# Recognizing a mixed polar and nonpolar site on an AcrR-family regulator

A binding site that mixes greasy and charged groups poses two problems at once. Its nonpolar surface must be covered closely, while any polar group that loses its water needs a new partner. Here the target is an AcrR-family transcriptional regulator from the Bacteroidota/Chlorobiota group, and the binder is a 71-residue helical miniprotein. All structures and effects on binding are computed, and none has been tested by experiment.

Target sequence: MPKDETQEKEPRERILEAAATLFSTKGYAAVGVREIAELANVNVAMISYYFSGKAGILKEIVLRYFDSIKAIYDKVLAENYPPETKLRKIVDELVELMKNKTIFCKVAITEMPFDLPEFADFKAEVARRHVEYIKLGLKVFEIFPENQKFSSIITPAALSLIFSHFLFYPIIPKVWQIEIDDEYYDLYSKTISTLLLDGLNGVMKQFINNKIEDGK

Starting binder: DDDEDLTFEELMEALAEALAEALSNADSPGYKGFVAFMYAMFMASGKKTKSSVRSMISYFRELAKVLAEEN

Backbone model:
């Protein structure tokens, strides 16, 4: 009996993976549907059948990225975890997503051509999703809501700690002569979570001490 | 279309206007930080072309609308 379906992915999934690889290396505009079909080992007609063309593939990649983010927030925020635990779990899940879907995440973040007619209705959806996820994230990072200067520092810093990976990962293996493998991402997740948690705790201590010492 | 005839410099000016609108509608430091982060990510990413600048103009205009609704 053939039980090796784990060795063969569905055509829809093969198309998405091939397209994500090509979009991430050549950019959306430079990629042709025949290239995608060839890399995915499918008939070109299947791209029209499953996705209505190149634009439909990119929209699906972006929607899957957003659905994955929503699932992480929904899972963690459904529980009555303490704030530090929520932050740790969200960071860990986001890093796991980046590890398992690196190319998809990069494409979803960097390759959306909002100015093309086929994306006109989709760009509003992207903006709404971004605002929703920042709103959810702010519930976790609301340490000093009344201090605008502090908030202006910590929000970009926290985002940078998590998402700068997409800027640096192409050069990290070359500069440090390492592989970005499962061990790297396990260490990355622990390191980023620790930096955020201990850093936030340290800032809290300094803020409290300054108020006590200076009367501020 | 008028946007297709703009110079790269004129597109960058339109981008600055779209960014300013999004920041004006971002009524919390967290939303301002996010808008600033998206701009920084775009400016740090690879080559800036007329097409990529047009994409970001469109994005910041949509972001401004969504942020206005959050107020």
């Amino acid at each position: 009996m053939p039980k090796d379906e784990t060795q063969e992915k569905e055509p829809r999934e093969r198309i998405l993976e091939a397209a994500a690889t090509l979009f991430s290396t050549k950019g959306y505009a430079a990629v042709g549907v025949r290239e995608i079909a060839e890399l995915a080992n499918v008939n070109v007609a299947m791209i029209s059948y499953y996705f209505s063309g190149k634009a439909g593939i990119l929209k699906e990649i972006v929607l899957r990225y957003f659905d994955s983010i929503k699932a992480i927030y929904d899972k963690v925020l459904a529980e009555n975890y303490p704030p530090e635990t929520k932050l740790r779990k969200i960071v860990d899940e986001l890093v796991e997503l980046m590890k398992n879907k690196t190319i998809f995440c990069k494409v979803a973040i960097t390759e959306m051509p909002f100015d093309l007619p086929e994306f006109a209705d989709f760009k509003a959806e992207v903006a709404r999703r971004h605002v929703e996820y920042i709103k959810l994230g702010l519930k976790v990072f609301e340490i000093f809501p009344e201090n605008q200067k502090f908030s202006s520092i910590i929000t970009p810093a926290a985002l940078s700690l998590i998402f700068s990976h997409f800027l640096f990962y192409p050069i990290i293996p070359k500069v440090w002569q390492i592989e970005i493998d499962d061990e790297y991402y396990d260490l990355y997740s622990k390191t980023i979570s620790t930096l955020l948690l201990d850093g936030l705790n340290g800032v809290m201590k300094q803020f409290i001490n300054n108020k006590i010492e200076d009367g501020k | 279309d008028d946007d297709e005839d703009l110079t790269f410099e004129e597109l960058m000016e339109a981008l600055a206007e779209a960014l300013a609108e999004a920041l004006s509608n971002a009524d919390s430091p967290g939303y301002k930080g996010f808008v600033a982060f998206m701009y920084a990510m775009f400016m740090a990413s690879g080559k800036k072309t007329k097409s990529s600048v047009r994409s970001m103009i469109s994005y910041f205009r949509e972001l401004a609308k969504v942020l206005a609704e959050e107020n």

The target residues discussed here are all numbered above 100, so lower numbers belong to the binder. The binder's second helix meets the target's I134, L138, L159 and L167. Its third helix runs from the target loop bearing F114 and D115 to the helical face between K123 and K135. Each candidate carries several replacements and is compared with the incumbent, the best design up to that point.

## Along the third helix

The first candidate combines Y59S, E62F and E70F, and predicted affinity decreases sharply. The model gives no reliable placement for this binder, so only the old contacts offer clues. Y59 lies against the target's F114 and H130 and hydrogen-bonds to the latter, a reach that serine lacks. The phenylalanines also remove acidic groups near the target's K123 and K135, including a salt bridge to K135.

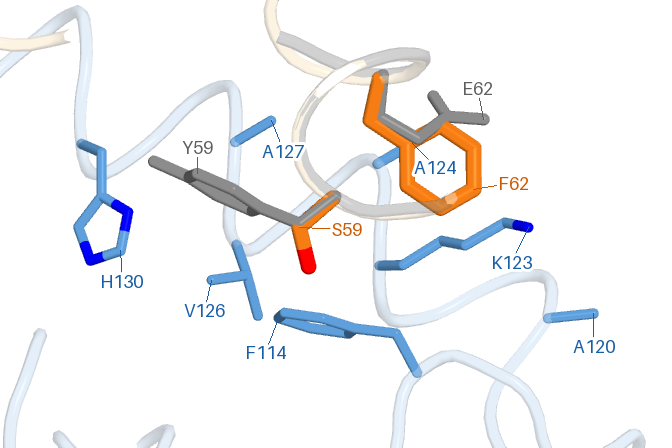
Y59S and E62F, laid onto the earlier design's pose near target F114, K123 and H130, with old side chains gray, new ones orange and target residues blue. Only one of the repeated predictions is pictured each time, with dashes for its possible hydrogen bonds; the text counts only contacts that most of the models share.

F37Y, R54G, E62Q and E70N together are predicted to be damaging. Y37 and Q62 keep their predecessors' partners, but G54 only grazes the target's D115, and the shorter N70 gives up the salt bridge to K135. Weaker contact at both ends of the third helix may explain the loss.

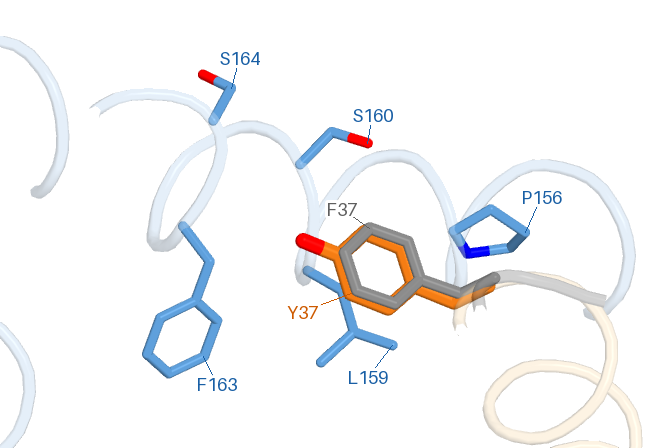
F37Y beside target L159, S160 and F163.

With D1S, L19V, S45R and V66I, predicted affinity decreases. Positions 1 and 19 have no lasting contact with the target, and R45 just brushes its T110. I66 meets the same A127, R128 and V131 as valine. Elsewhere, P29 loses the target's Q148, while S55 and S58 gain contact with F114 and K123, respectively. These shifts give no clear explanation.

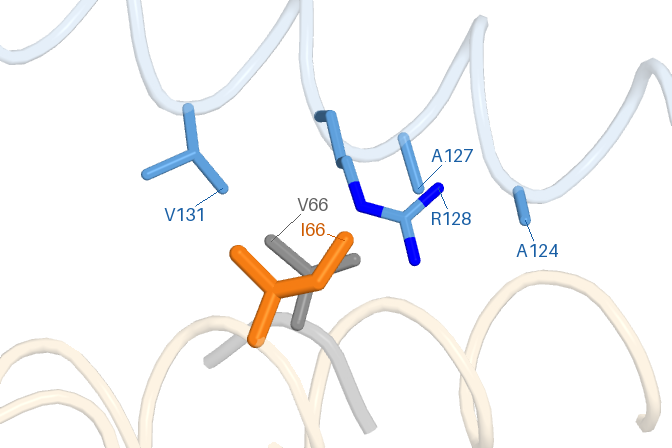
V66I facing target A127, R128 and V131.

## The nonpolar center and the target loop

The next candidate, F34M with M41L and L67F, is predicted to be damaging, and its binding mode is uncertain. In the incumbent, F34 rests against the target's H130 and I134, M41 against L167, and L67 against V131. All the new side chains are still nonpolar, which suggests that shape matters here as well as hydrophobicity.

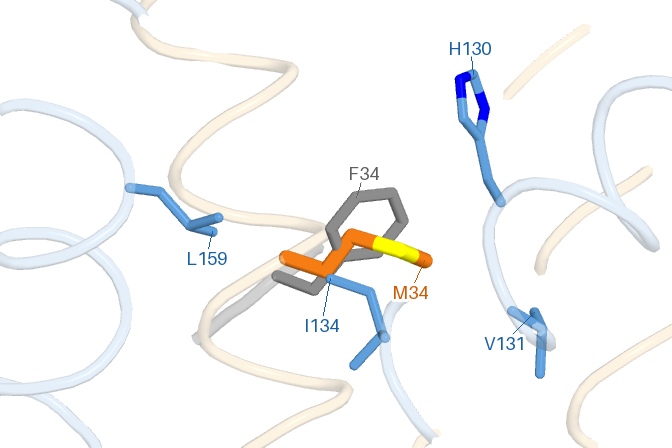
F34M near target H130, I134 and L159.

Predicted affinity decreases steeply for F34S, S51Y and S55I, and no dependable complex emerges. Serine at 34 removes the ring that covers the target's I134. Isoleucine at 55 lacks the hydroxyl with which serine can hydrogen-bond to D115 and the F114 backbone, and Y51 adds bulk beside the same target loop. Both nonpolar and polar recognition may suffer.

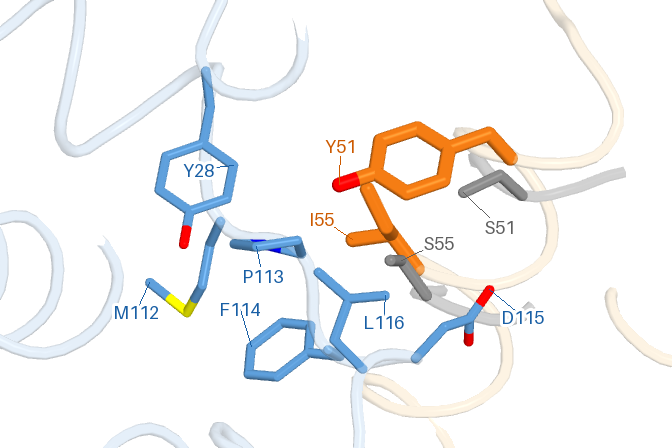
S55I and S51Y beside the target loop containing P113, F114 and D115.

S58R, L63V and E70R are predicted to be severely damaging, again without a trustworthy pose. S58 hydrogen-bonds to the target's K123 and E70 pairs with K135, so each arginine brings positive charge toward a lysine. Repulsion is a plausible cause, although shortening L63, which lightly touches A127 and V131, could also contribute.

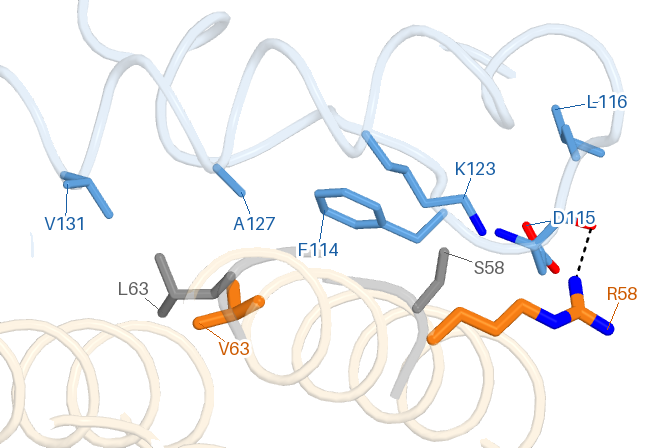
S58R and L63V with target F114, K123, A127 and V131.

## Along the second helix

For L19V, A20E, Y31L and F42M, predicted affinity increases, and this candidate becomes the incumbent. Y31 lay across the target's V131, I134 and L138, whereas L31 settles against K135 and L138. Leucine may fit well between another leucine and the hydrocarbon stem of a lysine. M42 skims the target's M112, P29 gains E146, and E70 loses V131. Positions 19 and 20 remain outside the interface, and no single replacement can be credited.

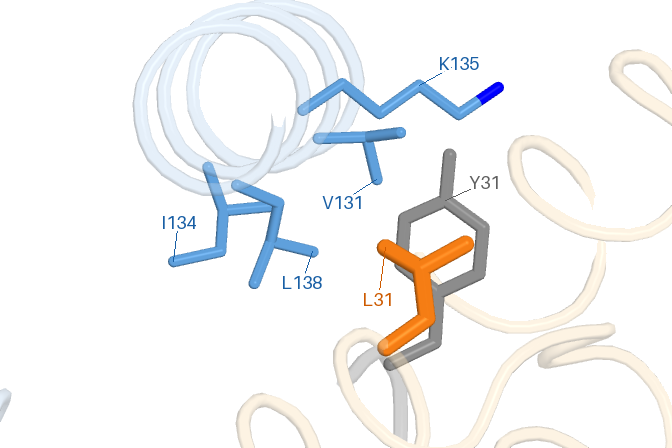
Y31L among target V131, I134, K135 and L138.

Adding F34Y, S58V and E62Q is predicted to be highly damaging. Y34 and Q62 retain their neighbors, and V58 extends its contact from the target's F114 to D115 and K123. However, P29 loses E146 and F37 loses S160. A hydroxyl beside nonpolar I134, or a valine against charged groups, may carry a desolvation cost that proximity alone does not reveal.

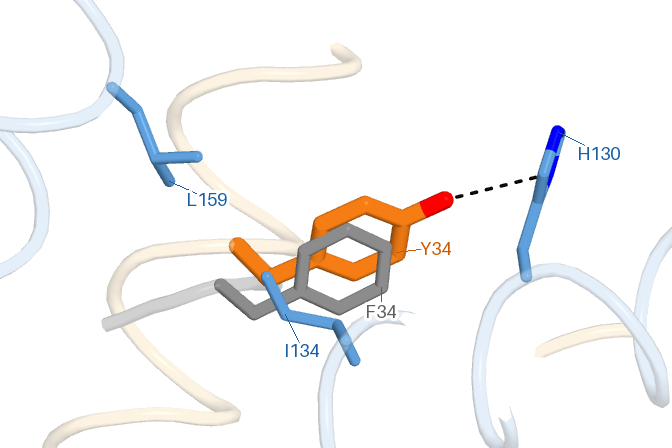
F34Y next to target H130, I134 and L159.

Predicted affinity also decreases with P29F, F34W, E62Q and E70Q. The larger rings reach further, F29 to the target's N147 and W34 to L159. Q62 keeps its partners but lacks the negative charge near K123, and Q70 holds K135 by a hydrogen bond instead of a salt bridge. Broader contact does not ensure a better fit, though the responsible replacement is unclear.

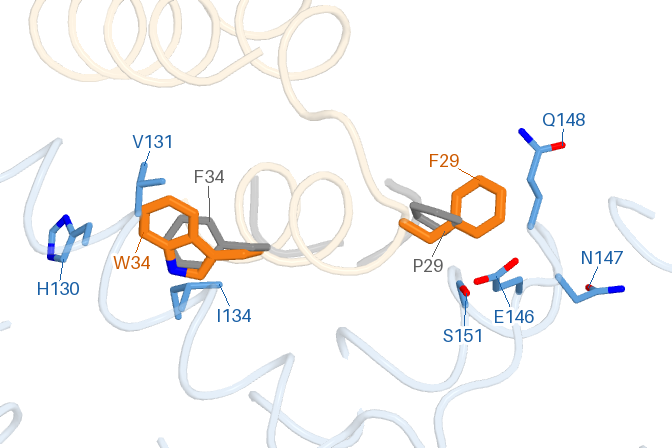
P29F and F34W near target H130, I134, N147 and Q148.

## The flanks of the interface

D1S, D3L and S45R are predicted to be advantageous, giving a new incumbent. Where S45 only grazed the target's L167, arginine reaches T110 and hydrogen-bonds to its backbone. S58 also gains contact with D115. The other replacements remove negative charge from the binder's N-terminus without forming steady target contacts, so their contribution is unknown.

D1S and S45R, like L19V, also appear in the unsuccessful third candidate. That casts suspicion on V66I, although the backgrounds differ.

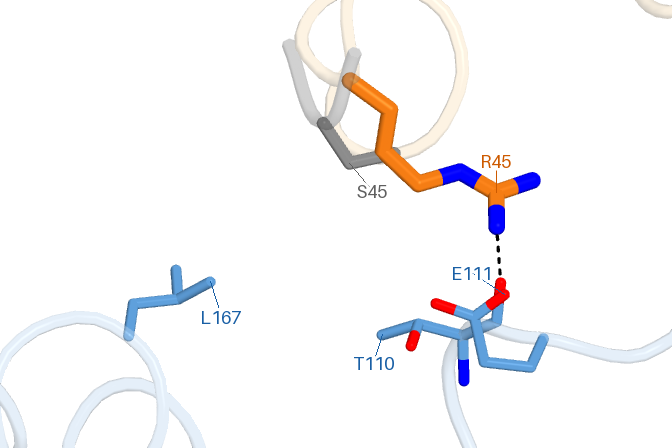
S45R with target T110, E111 and L167.

A large decrease in predicted affinity follows M41F, S51L, R54E and L67A. F41 touches the target's L167, while this incumbent's M41 has no steady partner, and position 51 stays marginal. But E54 sets a like charge near D115 and hardly contacts it, and A67 is too short to reach V131. L31 also loses K135, and S58 loses D115. Repulsion and lost nonpolar cover probably outweigh the added contact.

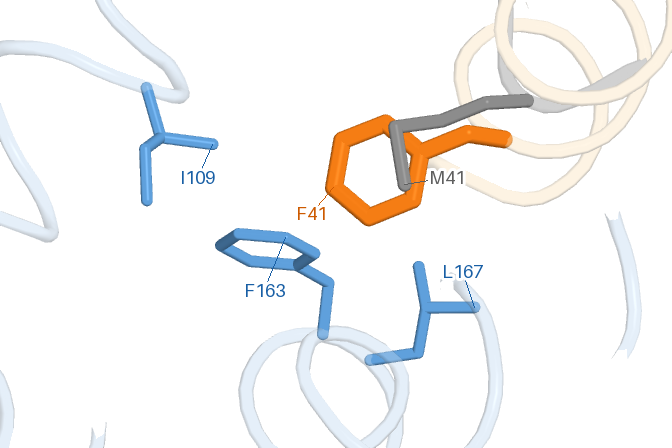
M41F near target I109, F163 and L167.

The combination of F37N, L63A, L67Y and E70K is predicted to be very damaging, and the model cannot place it with confidence. Asparagine removes the ring lying on the target's L159 and S160, while A63 and Y67 reshape the surface facing V131. K70 turns an attraction to K135 into a likely repulsion.

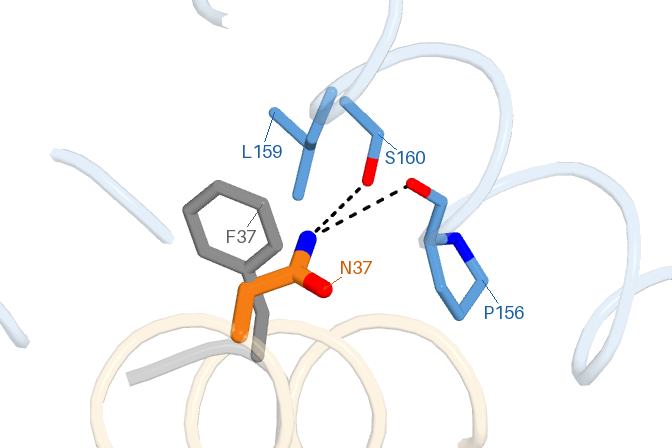
F37N facing target P156, L159 and S160.

With R45S, K48L and E70Q, predicted affinity increases, and the candidate takes over as incumbent. Restoring serine at 45 gives up the hydrogen bond to the target's T110, so that bond appears dispensable. L48, in a binder loop, has no steady target contact. Q70 exchanges the salt bridge with K135 for a hydrogen bond, while R54 gains a salt bridge to D115. That new pairing may help, but E70Q also occurs in an earlier losing candidate and cannot be called beneficial by itself.

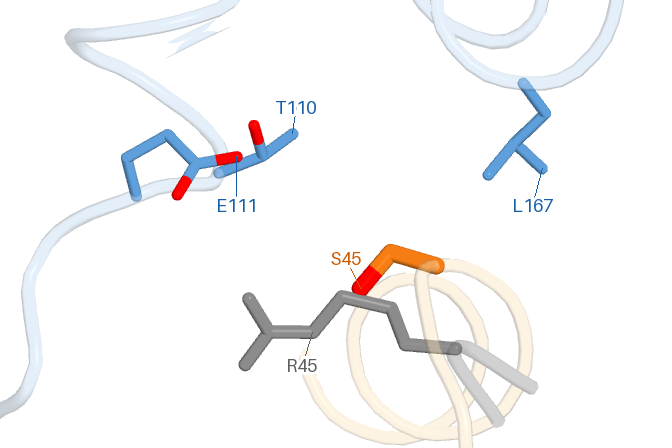
R45S with target T110, E111 and L167.

## Between the loop and the helical face

F34Y, E62S and L67G bring a marked decrease in predicted affinity and leave the binding geometry unresolved. Tyrosine again adds a hydroxyl near the target's I134. Serine is unlikely to span K123, A124 and A127 as E62 does, and glycine removes the side chain covering V131 while probably destabilizing the helix.

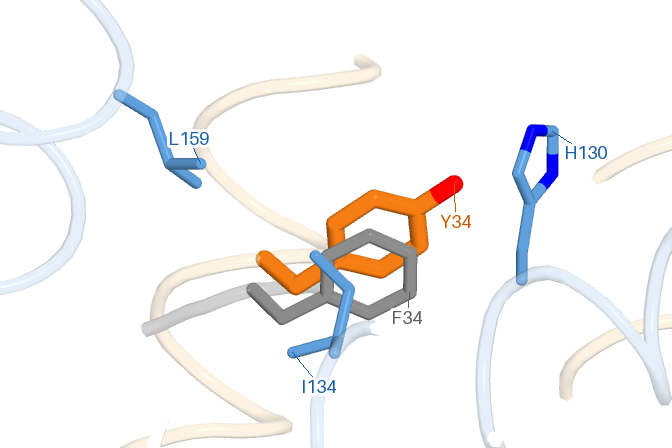
F34Y near target H130, I134 and L159.

S45L, S58D and V66T are predicted to be damaging. Several contacts are gained: L45 rests on the target's L167, D58 forms a salt bridge with K123, and S51 and S55 hydrogen-bond to D115. Yet position 58 loses its contacts with F114 and D115, including the backbone hydrogen bond, and T66 retains V131 but not A127 or R128. Serine's value may lie in bridging loop and helix, which a salt bridge to one side does not replace.

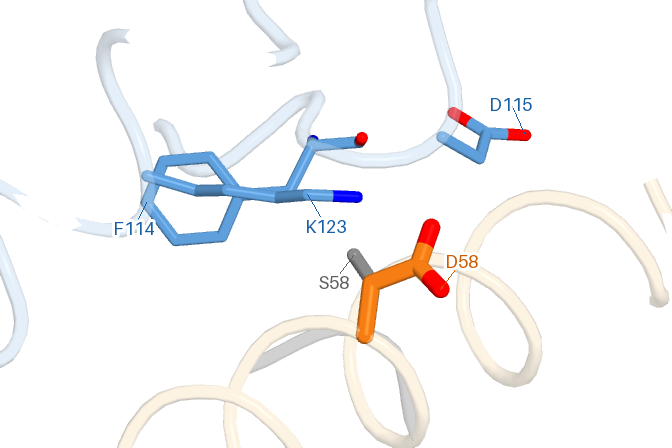
S58D among target F114, D115 and K123.

For L31M, G33R and R54F, predicted affinity decreases greatly, and no credible pose is found. F54 cannot keep the salt bridge to the target's D115. Arginine may crowd the spot where G33 lies close to T155, and methionine alters the side chain that fits against K135 and L138.

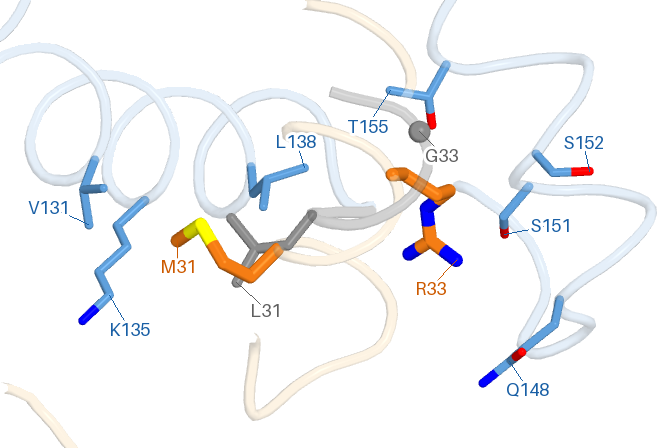
L31M and G33R near target K135, L138 and T155.

M41F, S58G, Y59H and L67Y are predicted to be strongly damaging, with the complex again poorly defined. Glycine removes the hydroxyl between the target's F114 and K123, and histidine shortens the aromatic side chain against F114 and H130. Rigid rings also replace M41, which here contacts F163 and L167, and L67 at V131. Any of these could disturb the fit.

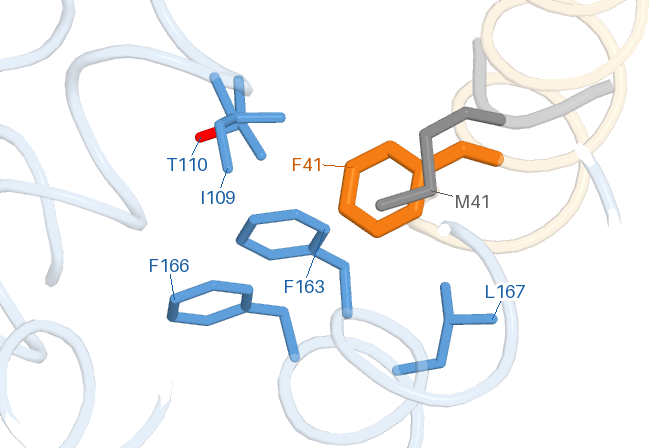
M41F near target F163, F166 and L167.

Predicted affinity decreases substantially with F34M, S58N and V66F. M34 trades the target's H130 for V131, F66 loses A127, and L31 slips off L138. N58 keeps the hydrogen bond to K123 but not the one to the F114 backbone. S51 and S55 gain hydrogen bonds to D115, which apparently do not make up for these losses.

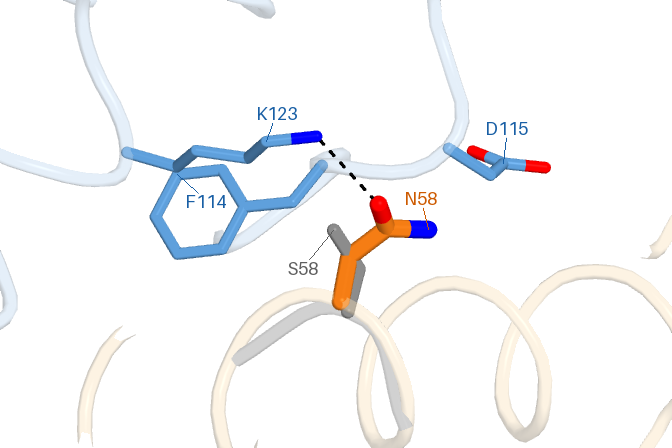
S58N among target F114, D115 and K123.

## The assembled interface

The best design is the candidate made with R45S, K48L and E70Q. Relative to the start it carries D1S, D3L, L19V, A20E, Y31L, F42M, K48L and E70Q, with position 45 back at serine. Its predicted affinity is much higher, and its interface is modeled with confidence.

Final binder: SDLEDLTFEELMEALAEAVEEALSNADSPGLKGFVAFMYAMMMASGKLTKSSVRSMISYFRELAKVLAEQN

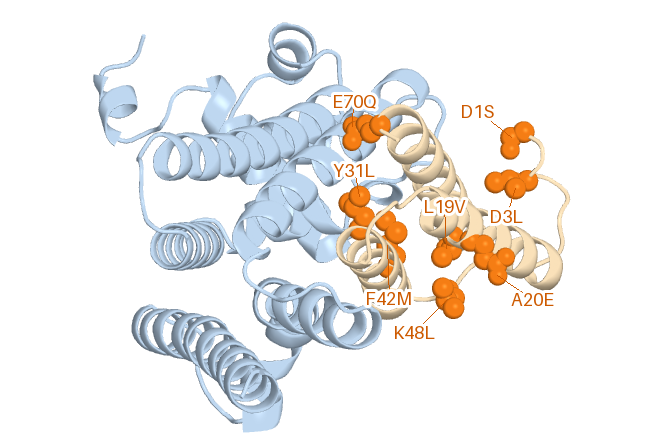
The whole final complex, with the target pale blue, the binder pale orange and side chains that differ from the start as orange spheres.

Because replacements always come in groups, the preferences at individual positions are inferences. On the second helix, the predictions favor a nonpolar row: L31 against the target's K135 and L138, F34 against H130 and I134, F37 against L159 and F163, and flexible M41 against F163 and L167.

On the third helix, they favor a positive R54 for the target's D115, small hydroxyl-bearing S55 and S58 for the F114 backbone and K123, and Y59 for both ring contact and a hydrogen bond at H130. Further along, they favor glutamate at 62 beside K123, aliphatic V66 and L67 over V131, and a hydrogen-bond acceptor such as glutamine or glutamate at 70 for K135.

The predictions argue against positive charges facing the target's K123 or K135, negative charge at binder position 54, and small or polar substitutes for the nonpolar side chains. They also discourage extra bulk at 33, 58, 66 or 67, and any departure from phenylalanine at 34, even one that reaches more of the target.